# Mutating a helical minibinder against ribosome-recycling factor

An arginine projects from a helix of ribosome-recycling factor from *Citrifermentans bemidjiense*, offering a binder both a charged tip and a long, partly nonpolar stem. It belongs to a basic patch, beside which a neighbouring helix presents a mixture of polar, hydrophobic and acidic side chains.

Target sequence: MVKDVISSMNVHMDKSIESLRKEYQKVRTGRASTSLLDDIKVDSYGTLSPLNQVATLAIPEARTITISPWDSKMIAPIEKAIMNSNLGLNPANDGKMIRLTLPPLTEERRKDIVKQLKRDAEDAKVALRNIRRDAIDQLKKLEKDKSISEDEQKRAEKEVQDFTNSHVAKVDEVLLHKEKEVMEV

Starting minibinder, 63 residues: SAEELKERIYAITSIQMPIHDEIDAIDAAGDRSAGAKGRRRALQRQLDFYERQKRRLLELLLQ

The two are predicted to dock like this:
């Protein structure tokens, strides 16, 4: 049935786009995230506490994390915990808050990331074209078996092409969005 | 408008599709002759031209 062919095609095409989105989520851009500090424990009067229990964490800019302790006496223990971590970050403080600045991606690394993003997008488009060809082949078989008319086949093939164009455009949008994210850092 | 930009992007994608199909067919056949390589390069230049046009439209859309 034409409806089942097109529905199955769209399910597979949607999965291809979701797979691309998941690959892009794995791409680290060097942007600040409070999750970078999740494993840091701070000595709070003899007890090790998670950083977020002794301070407010914020991200005022793309590569900056601010740590505002509830108690200014905690600045020194927090700095010590950060310096003892394997993050390789040098905290700076003004007596009331601690600022962590992440190093920017090098231009060379940024170009490498963009090249990989483009390769992943092309792989997704290849998958979309293969799914399209399989759907077209199924429609041709239905017409050859006389389950559908030649006119029904041609209308269905146009629909297949239209959905394919929509999914390819979505891949292009996902790529550009991620590429801009990488270039902004 | 955003709808106009999307329609133009779709149109370019539709033009690119048969070009992609021909390149995919050359690659699947494994034909490494000079004629096949020359044809593939010409098709790739056509794709690159359309890709540059589509890229400009996508940048306007996401502006």
């Amino acid at each position: 049935m034409v409806k089942d062919v097109i529905s199955s095609m769209n399910v597979h095409m949607d999965k291809s786009i979701e797979s691309l989105r998941k690959e892009y989520q794995k791409v680290r851009t060097g942007r600040a995230s409070t999750s970078l500090l999740d494993d840091i424990k701070v000595d709070s009067y003899g007890t090790l506490s998670p950083l977020n229990q002794v301070a407010t964490l914020a991200i005022p800019e793309a590569r900056t994390i601010t740590i505002s302790p509830w108690d200014s006496k905690m600045i020194a223990p927090i700095e010590k915990a950060i310096m003892n971590s394997n993050l390789g970050l040098n905290p700076a403080n003004d007596g009331k808050m601690i600022r962590l600045t992440l190093p920017p991606l090098t231009e060379e690394r940024r170009k490498d990331i963009v090249k990989q993003l483009k390769r992943d997008a092309e792989d997704a488009k290849v998958a979309l074209r293969n799914i399209r060809r399989d759907a077209i082949d199924q429609l041709k078989k239905l017409e050859k078996d006389k389950s559908i008319s030649e006119d029904e086949q041609k209308r269905a093939e146009k629909e297949v092409q239209d959905f394919t164009n929509s999914h390819v455009a979505k891949v292009d949008e996902v790529l550009l969005h991620k590429e801009k994210e990488v270039m902004e850092v | 408008s955003a709808e106009e930009l999307k329609e133009r992007i779709y149109a370019i994608t539709s033009i690119q599709m048969p070009i992609h199909d021909e390149i995919d067919a050359i690659d699947a056949a494994g034909d490494r002759s000079a004629g096949a390589k020359g044809r593939r390069r010409a098709l790739q230049r056509q794709l690159d031209f359309y890709e540059r046009q589509k890229r400009r439209l996508l940048e306007l859309l996401l502006q």

All structures and binding outcomes here are computational estimates, and none has been measured.

That arginine is the target's Arg129. Helix 1 of the binder lies across it, reaching target residues Arg132 and Arg133 and the stretch from Asn165 to Ala169. Helix 2 meets the target's Lys125, Asp172, Leu176 and Glu179. Each step makes one mutation in the incumbent, the best binder so far, and is judged against it.

## 1. Asp21Pro

Asp21Pro is predicted to weaken binding. In the starting design, this helix 1 aspartate forms salt bridges with the target's Arg132 and Arg133. Proline removes the charge and tends to distort helices. Either effect could matter, but the variant cannot be placed reliably on the target, and it is discarded.

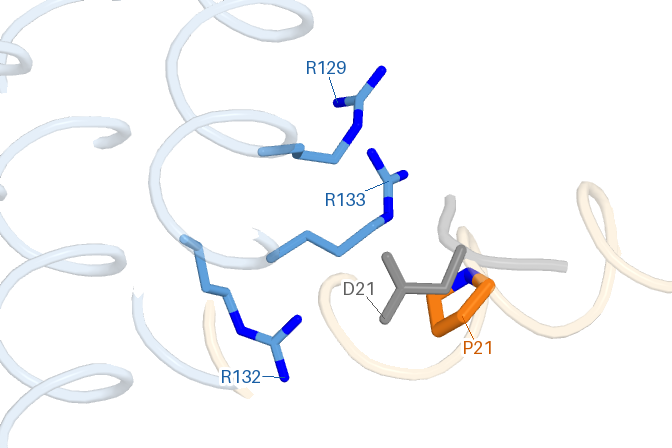
Asp21Pro is shown with the old side chain in gray, the new one in orange, and target residues Arg129, Arg132 and Arg133 in blue. Each close-up shows one of several predicted models, with close polar atoms joined by dashes; the discussion ignores those that don't recur across predictions.

## 2. Asp21Ser

Asp21Ser also scores below the incumbent, again with an uncertain binding geometry. Serine is gentler on the backbone than proline, so the common factor is probably the lost carboxylate facing the target's arginines. Asp21 stays.

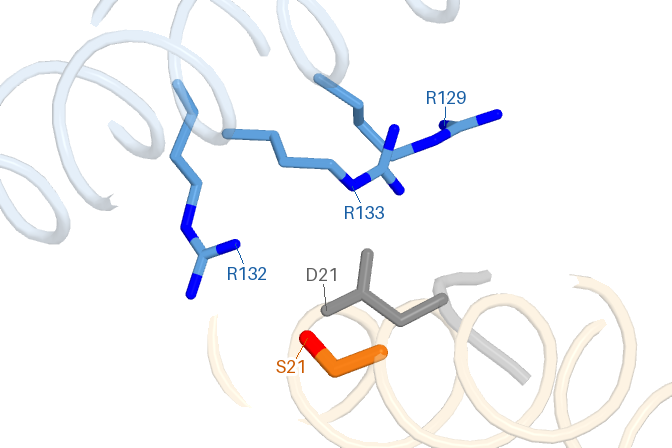
Asp21Ser appears beside target residues Arg129, Arg132 and Arg133.

## 3. Met17Asn

Met17Asn gives a poorer predicted binder. The methionine, on helix 1, rests against the target's Arg129 and Arg132. A short, polar asparagine would plausibly cover their stems less well, although there is no dependable model of this complex to confirm it. The starting design is retained.

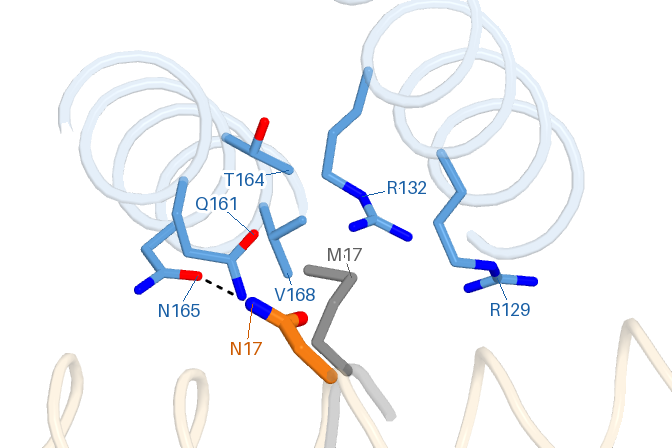
Met17Asn is drawn with nearby target residues, including Arg129, Arg132 and Asn165.

## 4. Leu58Lys

Leu58Lys is predicted to be strongly deleterious. Leu58, on helix 2, lies against the target's Asp172, where a lysine might seem a natural partner. Yet the variant finds no convincing position on the target and is rejected. Partly burying a charge may cost more than an ion pair could repay.

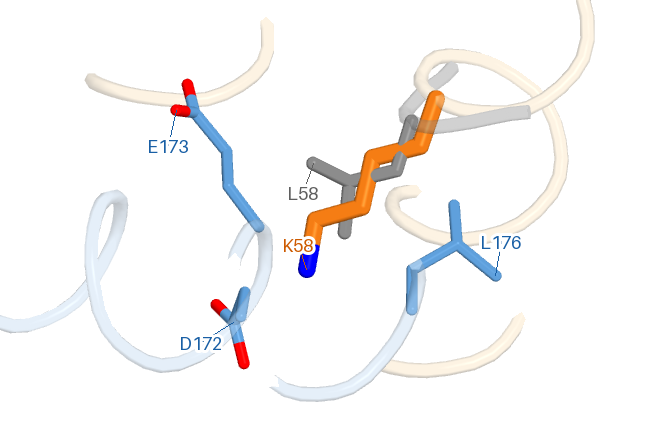
The Leu58Lys variant is laid onto the earlier design's pose, near target residues Asp172, Glu173 and Leu176.

## 5. Thr13Ile

Thr13Ile is predicted to strengthen binding. Threonine at this helix 1 position touches the target's Asn165 and Val168, and isoleucine keeps those contacts while adding Ala169. Both side chains branch at the beta carbon, but isoleucine trades the hydroxyl for more hydrocarbon, which probably suits the valine and alanine opposite. The mutation is carried forward.

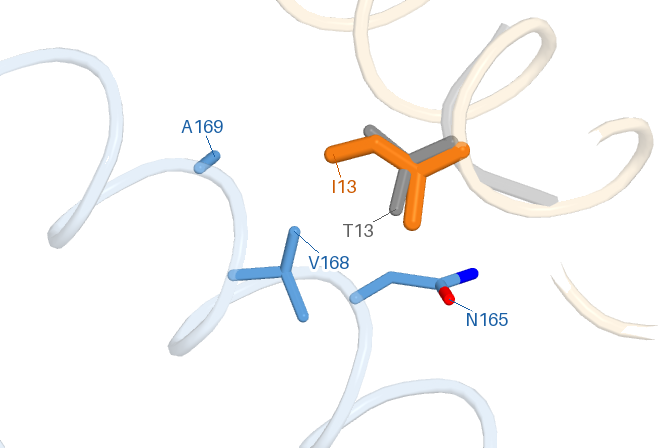
Thr13Ile faces target residues Asn165, Val168 and Ala169.

## 6. Lys54His

Lys54His scores below the new incumbent. Lys54, on helix 2, forms a salt bridge with the target's Asp172 while sitting near the like charge of its Lys125. Histidine relieves that repulsion and still touches Asp172, but offers a hydrogen bond in place of the bridge. The ion pair appears to be worth more, even though binder Leu58 gains contact with target Glu173 and Leu176. Lysine is kept.

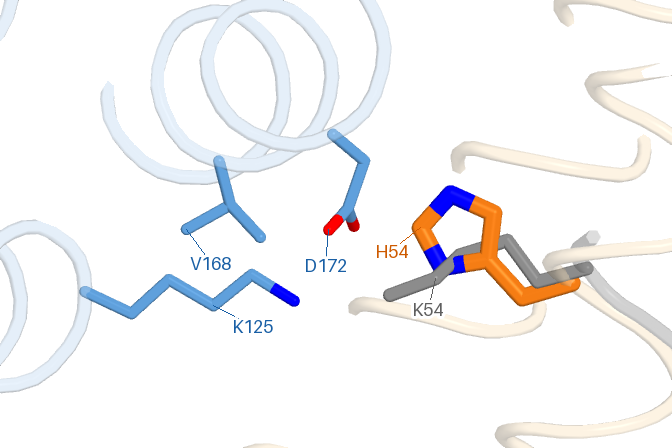
Lys54His is shown among target residues Lys125, Val168 and Asp172.

## 7. Leu58Phe

Leu58Phe is predicted to be neutral. The ring preserves leucine's contact with the target's Asp172 and extends to Ala169 and Glu173. Much of this surface is acidic, so covering more of it with hydrocarbon may bring little reward. The incumbent keeps Leu58.

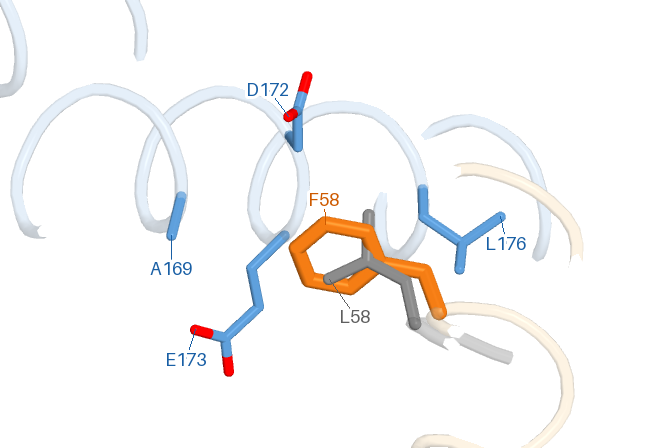
Leu58Phe appears with target residues Ala169, Asp172, Glu173 and Leu176.

## 8. Met17Asn

Met17Asn, now made in the binder carrying Ile13, scores about level with the incumbent. Asparagine gives up the packing against the target's Arg129 and Arg132 and instead hydrogen-bonds to its Asn165. The same mutation is deleterious in the step 3 prediction, so Ile13, one helical turn away, may steady the interface enough to make this an even trade. Met17 remains.

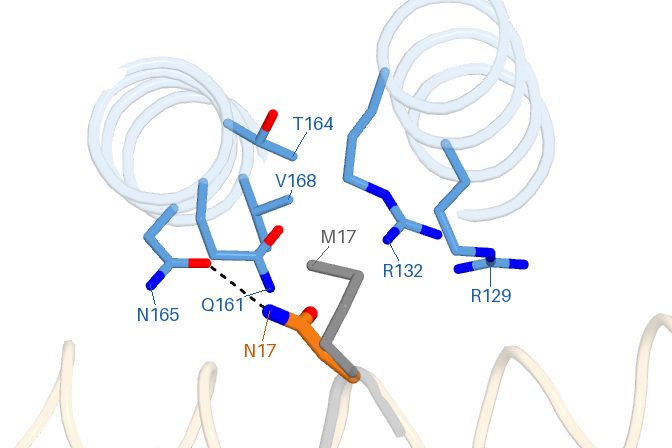
Met17Asn is shown amid target residues including Arg129, Arg132, Asn165 and Val168.

## 9. Ile13Met

Ile13Met is predicted to weaken binding greatly. Methionine touches the same target residues as isoleucine, Asn165, Val168 and Ala169, but the surrounding contacts change. Binder Tyr10 loses target Ala169, binder Ser14 loses its hydrogen bond to Asn165, and binder Met17 picks up target Gln161. The longer, more flexible chain may alter how helix 1 sits. Ile13 is retained.

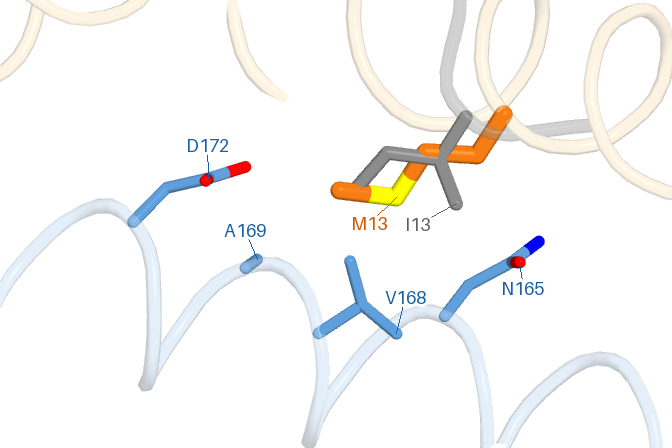
Ile13Met is drawn against target residues Asn165, Val168, Ala169 and Asp172.

## 10. Ser14Gln

Ser14Gln yields a better predicted binder. At this helix 1 position, both residues hydrogen-bond to the target's Asn165, so the contacts alone do not explain the gain. Glutamine's longer reach may allow a more comfortable geometry. This variant becomes the incumbent.

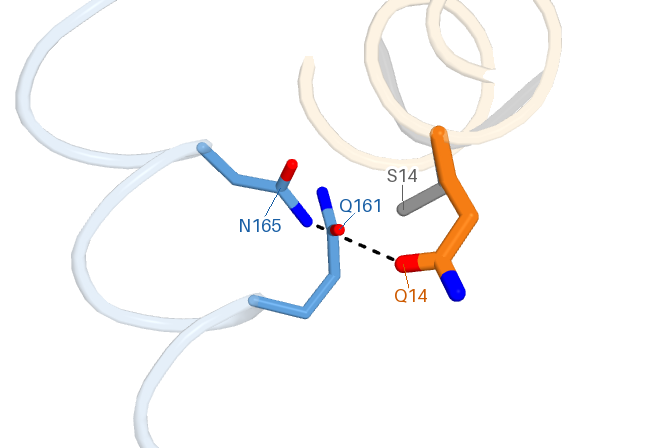
Ser14Gln lies beside target residues Gln161 and Asn165.

## 11. His20Trp

His20Trp is predicted to be beneficial. The helix 1 histidine touches the target's Arg129 and hydrogen-bonds to it. Tryptophan loses that bond but spreads across target Lys125, Arg129 and Val168, whose hydrocarbon portions probably suit a broad indole ring.

On helix 2, binder Arg55 is no longer near the like charge of target Lys118, which may also help, while binder Leu62 loses contact with target Leu176. Trp20 is adopted.

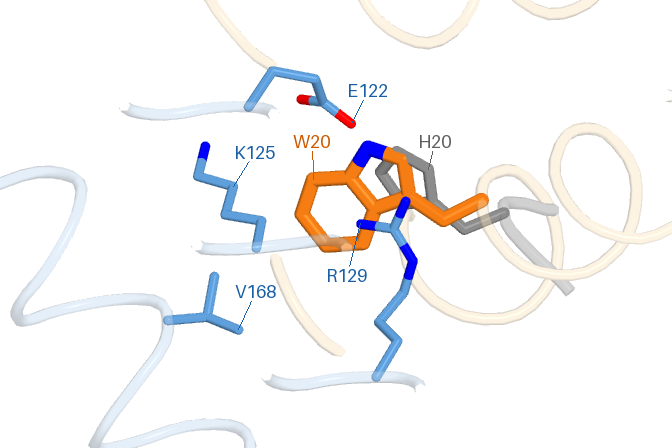
His20Trp is shown with target residues Glu122, Lys125, Arg129 and Val168.

## 12. Tyr10Leu

Tyr10Leu scores above the incumbent. The helix 1 tyrosine leans on the target's Ser166 and Ala169, whereas leucine settles against Asn165. Farther away, binder Leu62 exchanges target Glu173 for Leu176. A better local fit or leucine's greater preference for helices could account for the gain, and the mutation is kept.

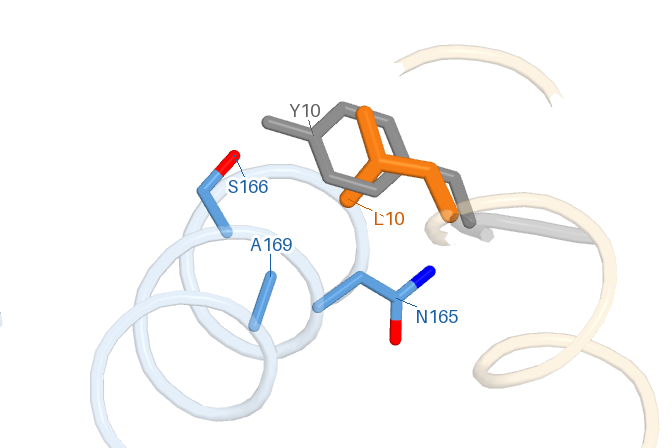
Tyr10Leu appears opposite target residues Asn165, Ser166 and Ala169.

## 13. Leu61Val

Leu61Val leaves predicted binding essentially unchanged. Leu61, near the end of helix 2, only grazes the target's Glu173, and valine makes no lasting contact. There seems to be little here to lose, and the incumbent stands.

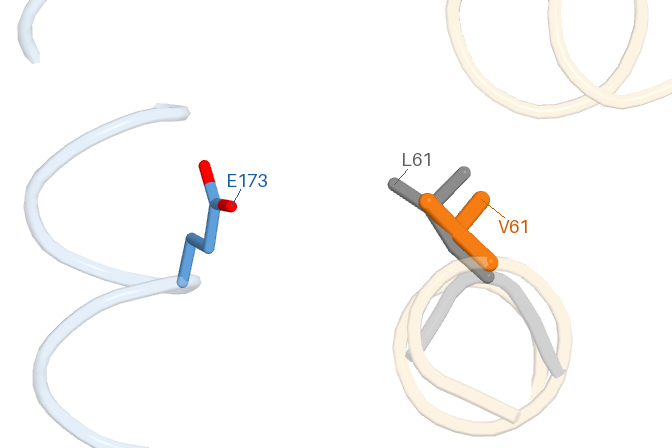
Leu61Val is drawn with target residue Glu173.

## 14. Asp21Asn

Asp21Asn is predicted to be deleterious. Asparagine is nearly the same shape as aspartate, yet the salt bridges to the target's Arg132 and Arg133 give way to glancing contact with Arg129 and Arg132. Binder Asp24 also stops packing against Arg133. So conservative a change points to charge as the important property, and Asp21 is retained.

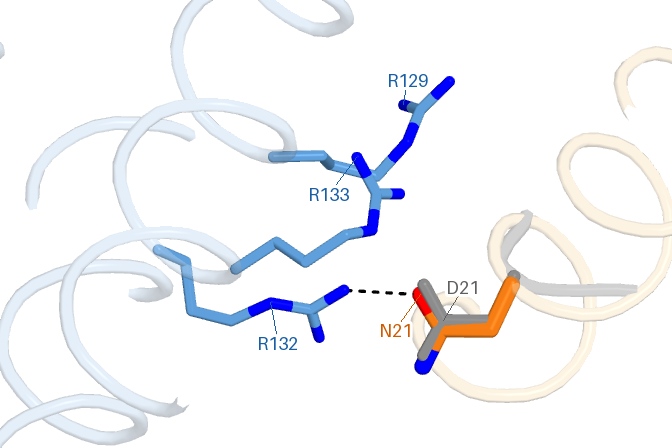
Asp21Asn faces target residues Arg129, Arg132 and Arg133.

## 15. Asp21Ala

Asp21Ala makes a poorer predicted binder. Alanine holds no consistent contact with the target, and the loss spreads. Binder Met17 parts from target Arg132, and binder Asp24 loses both its packing and its salt bridge with Arg133. New contact between binder Leu62 and target Glu173 apparently does not compensate. Since alanine favors helices, the missing charge is again the likelier cause, and the variant is dropped.

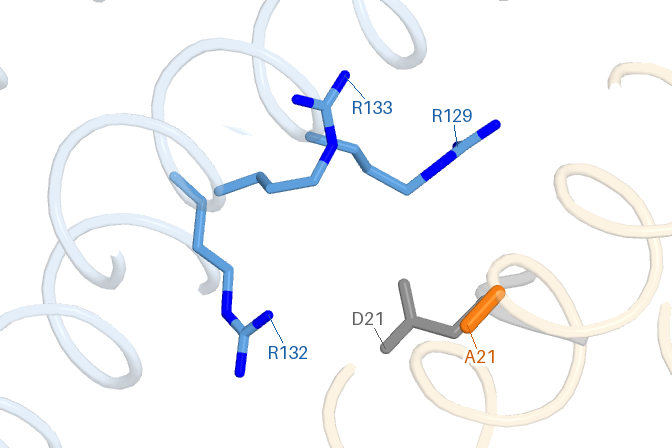
Asp21Ala is shown near target residues Arg129, Arg132 and Arg133.

## 16. Asp24Thr

Asp24Thr is predicted to weaken binding. Asp24, one turn along helix 1 from Asp21, forms salt bridges with the target's Arg129 and Arg133. Threonine manages only a hydrogen bond to Arg129, and binder Asp21 loses its own bridge to Arg133. The aspartates seem to cooperate in positioning that arginine. Asp24 stays.

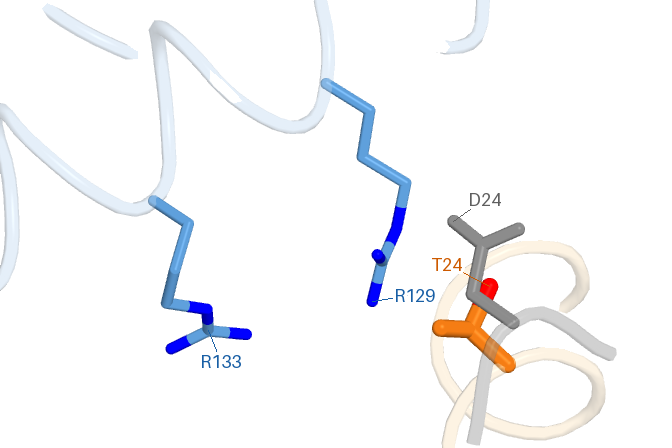
Asp24Thr appears beside target residues Arg129 and Arg133.

## What the target wants from a binder

The best design is the incumbent from step 12, Tyr10Leu + Thr13Ile + Ser14Gln + His20Trp. It is a far better predicted binder than the starting design, and its interface is modelled with confidence.

Final sequence: SAEELKERILAIIQIQMPIWDEIDAIDAAGDRSAGAKGRRRALQRQLDFYERQKRRLLELLLQ

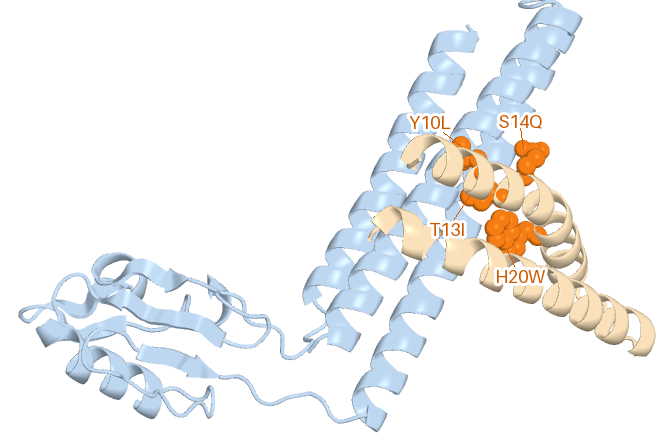
The whole final complex shows the target in pale blue, the binder in pale orange, and the side chains that differ from the start as orange spheres.

The predictions favor negative charge opposite the target's Arg129, Arg132 and Arg133, supplied by binder Asp21 and Asp24. Beside them, they favor a large aromatic at binder position 20, covering target Lys125, Arg129 and Val168. Around the target's Asn165, the preferred binder residues are leucine at 10, a branched, hydrophobic isoleucine at 13 and a hydrogen-bonding glutamine at 14. Methionine is the safer choice at 17, although asparagine is tolerated alongside Ile13.

On helix 2, the predictions favor lysine at 54 to pair with the target's Asp172, and a nonpolar residue at 58, where leucine and phenylalanine serve about equally. Position 61 appears peripheral. They disfavor neutralizing either interface aspartate, replacing Lys54 with histidine and, most strongly, placing methionine at 13 or lysine at 58.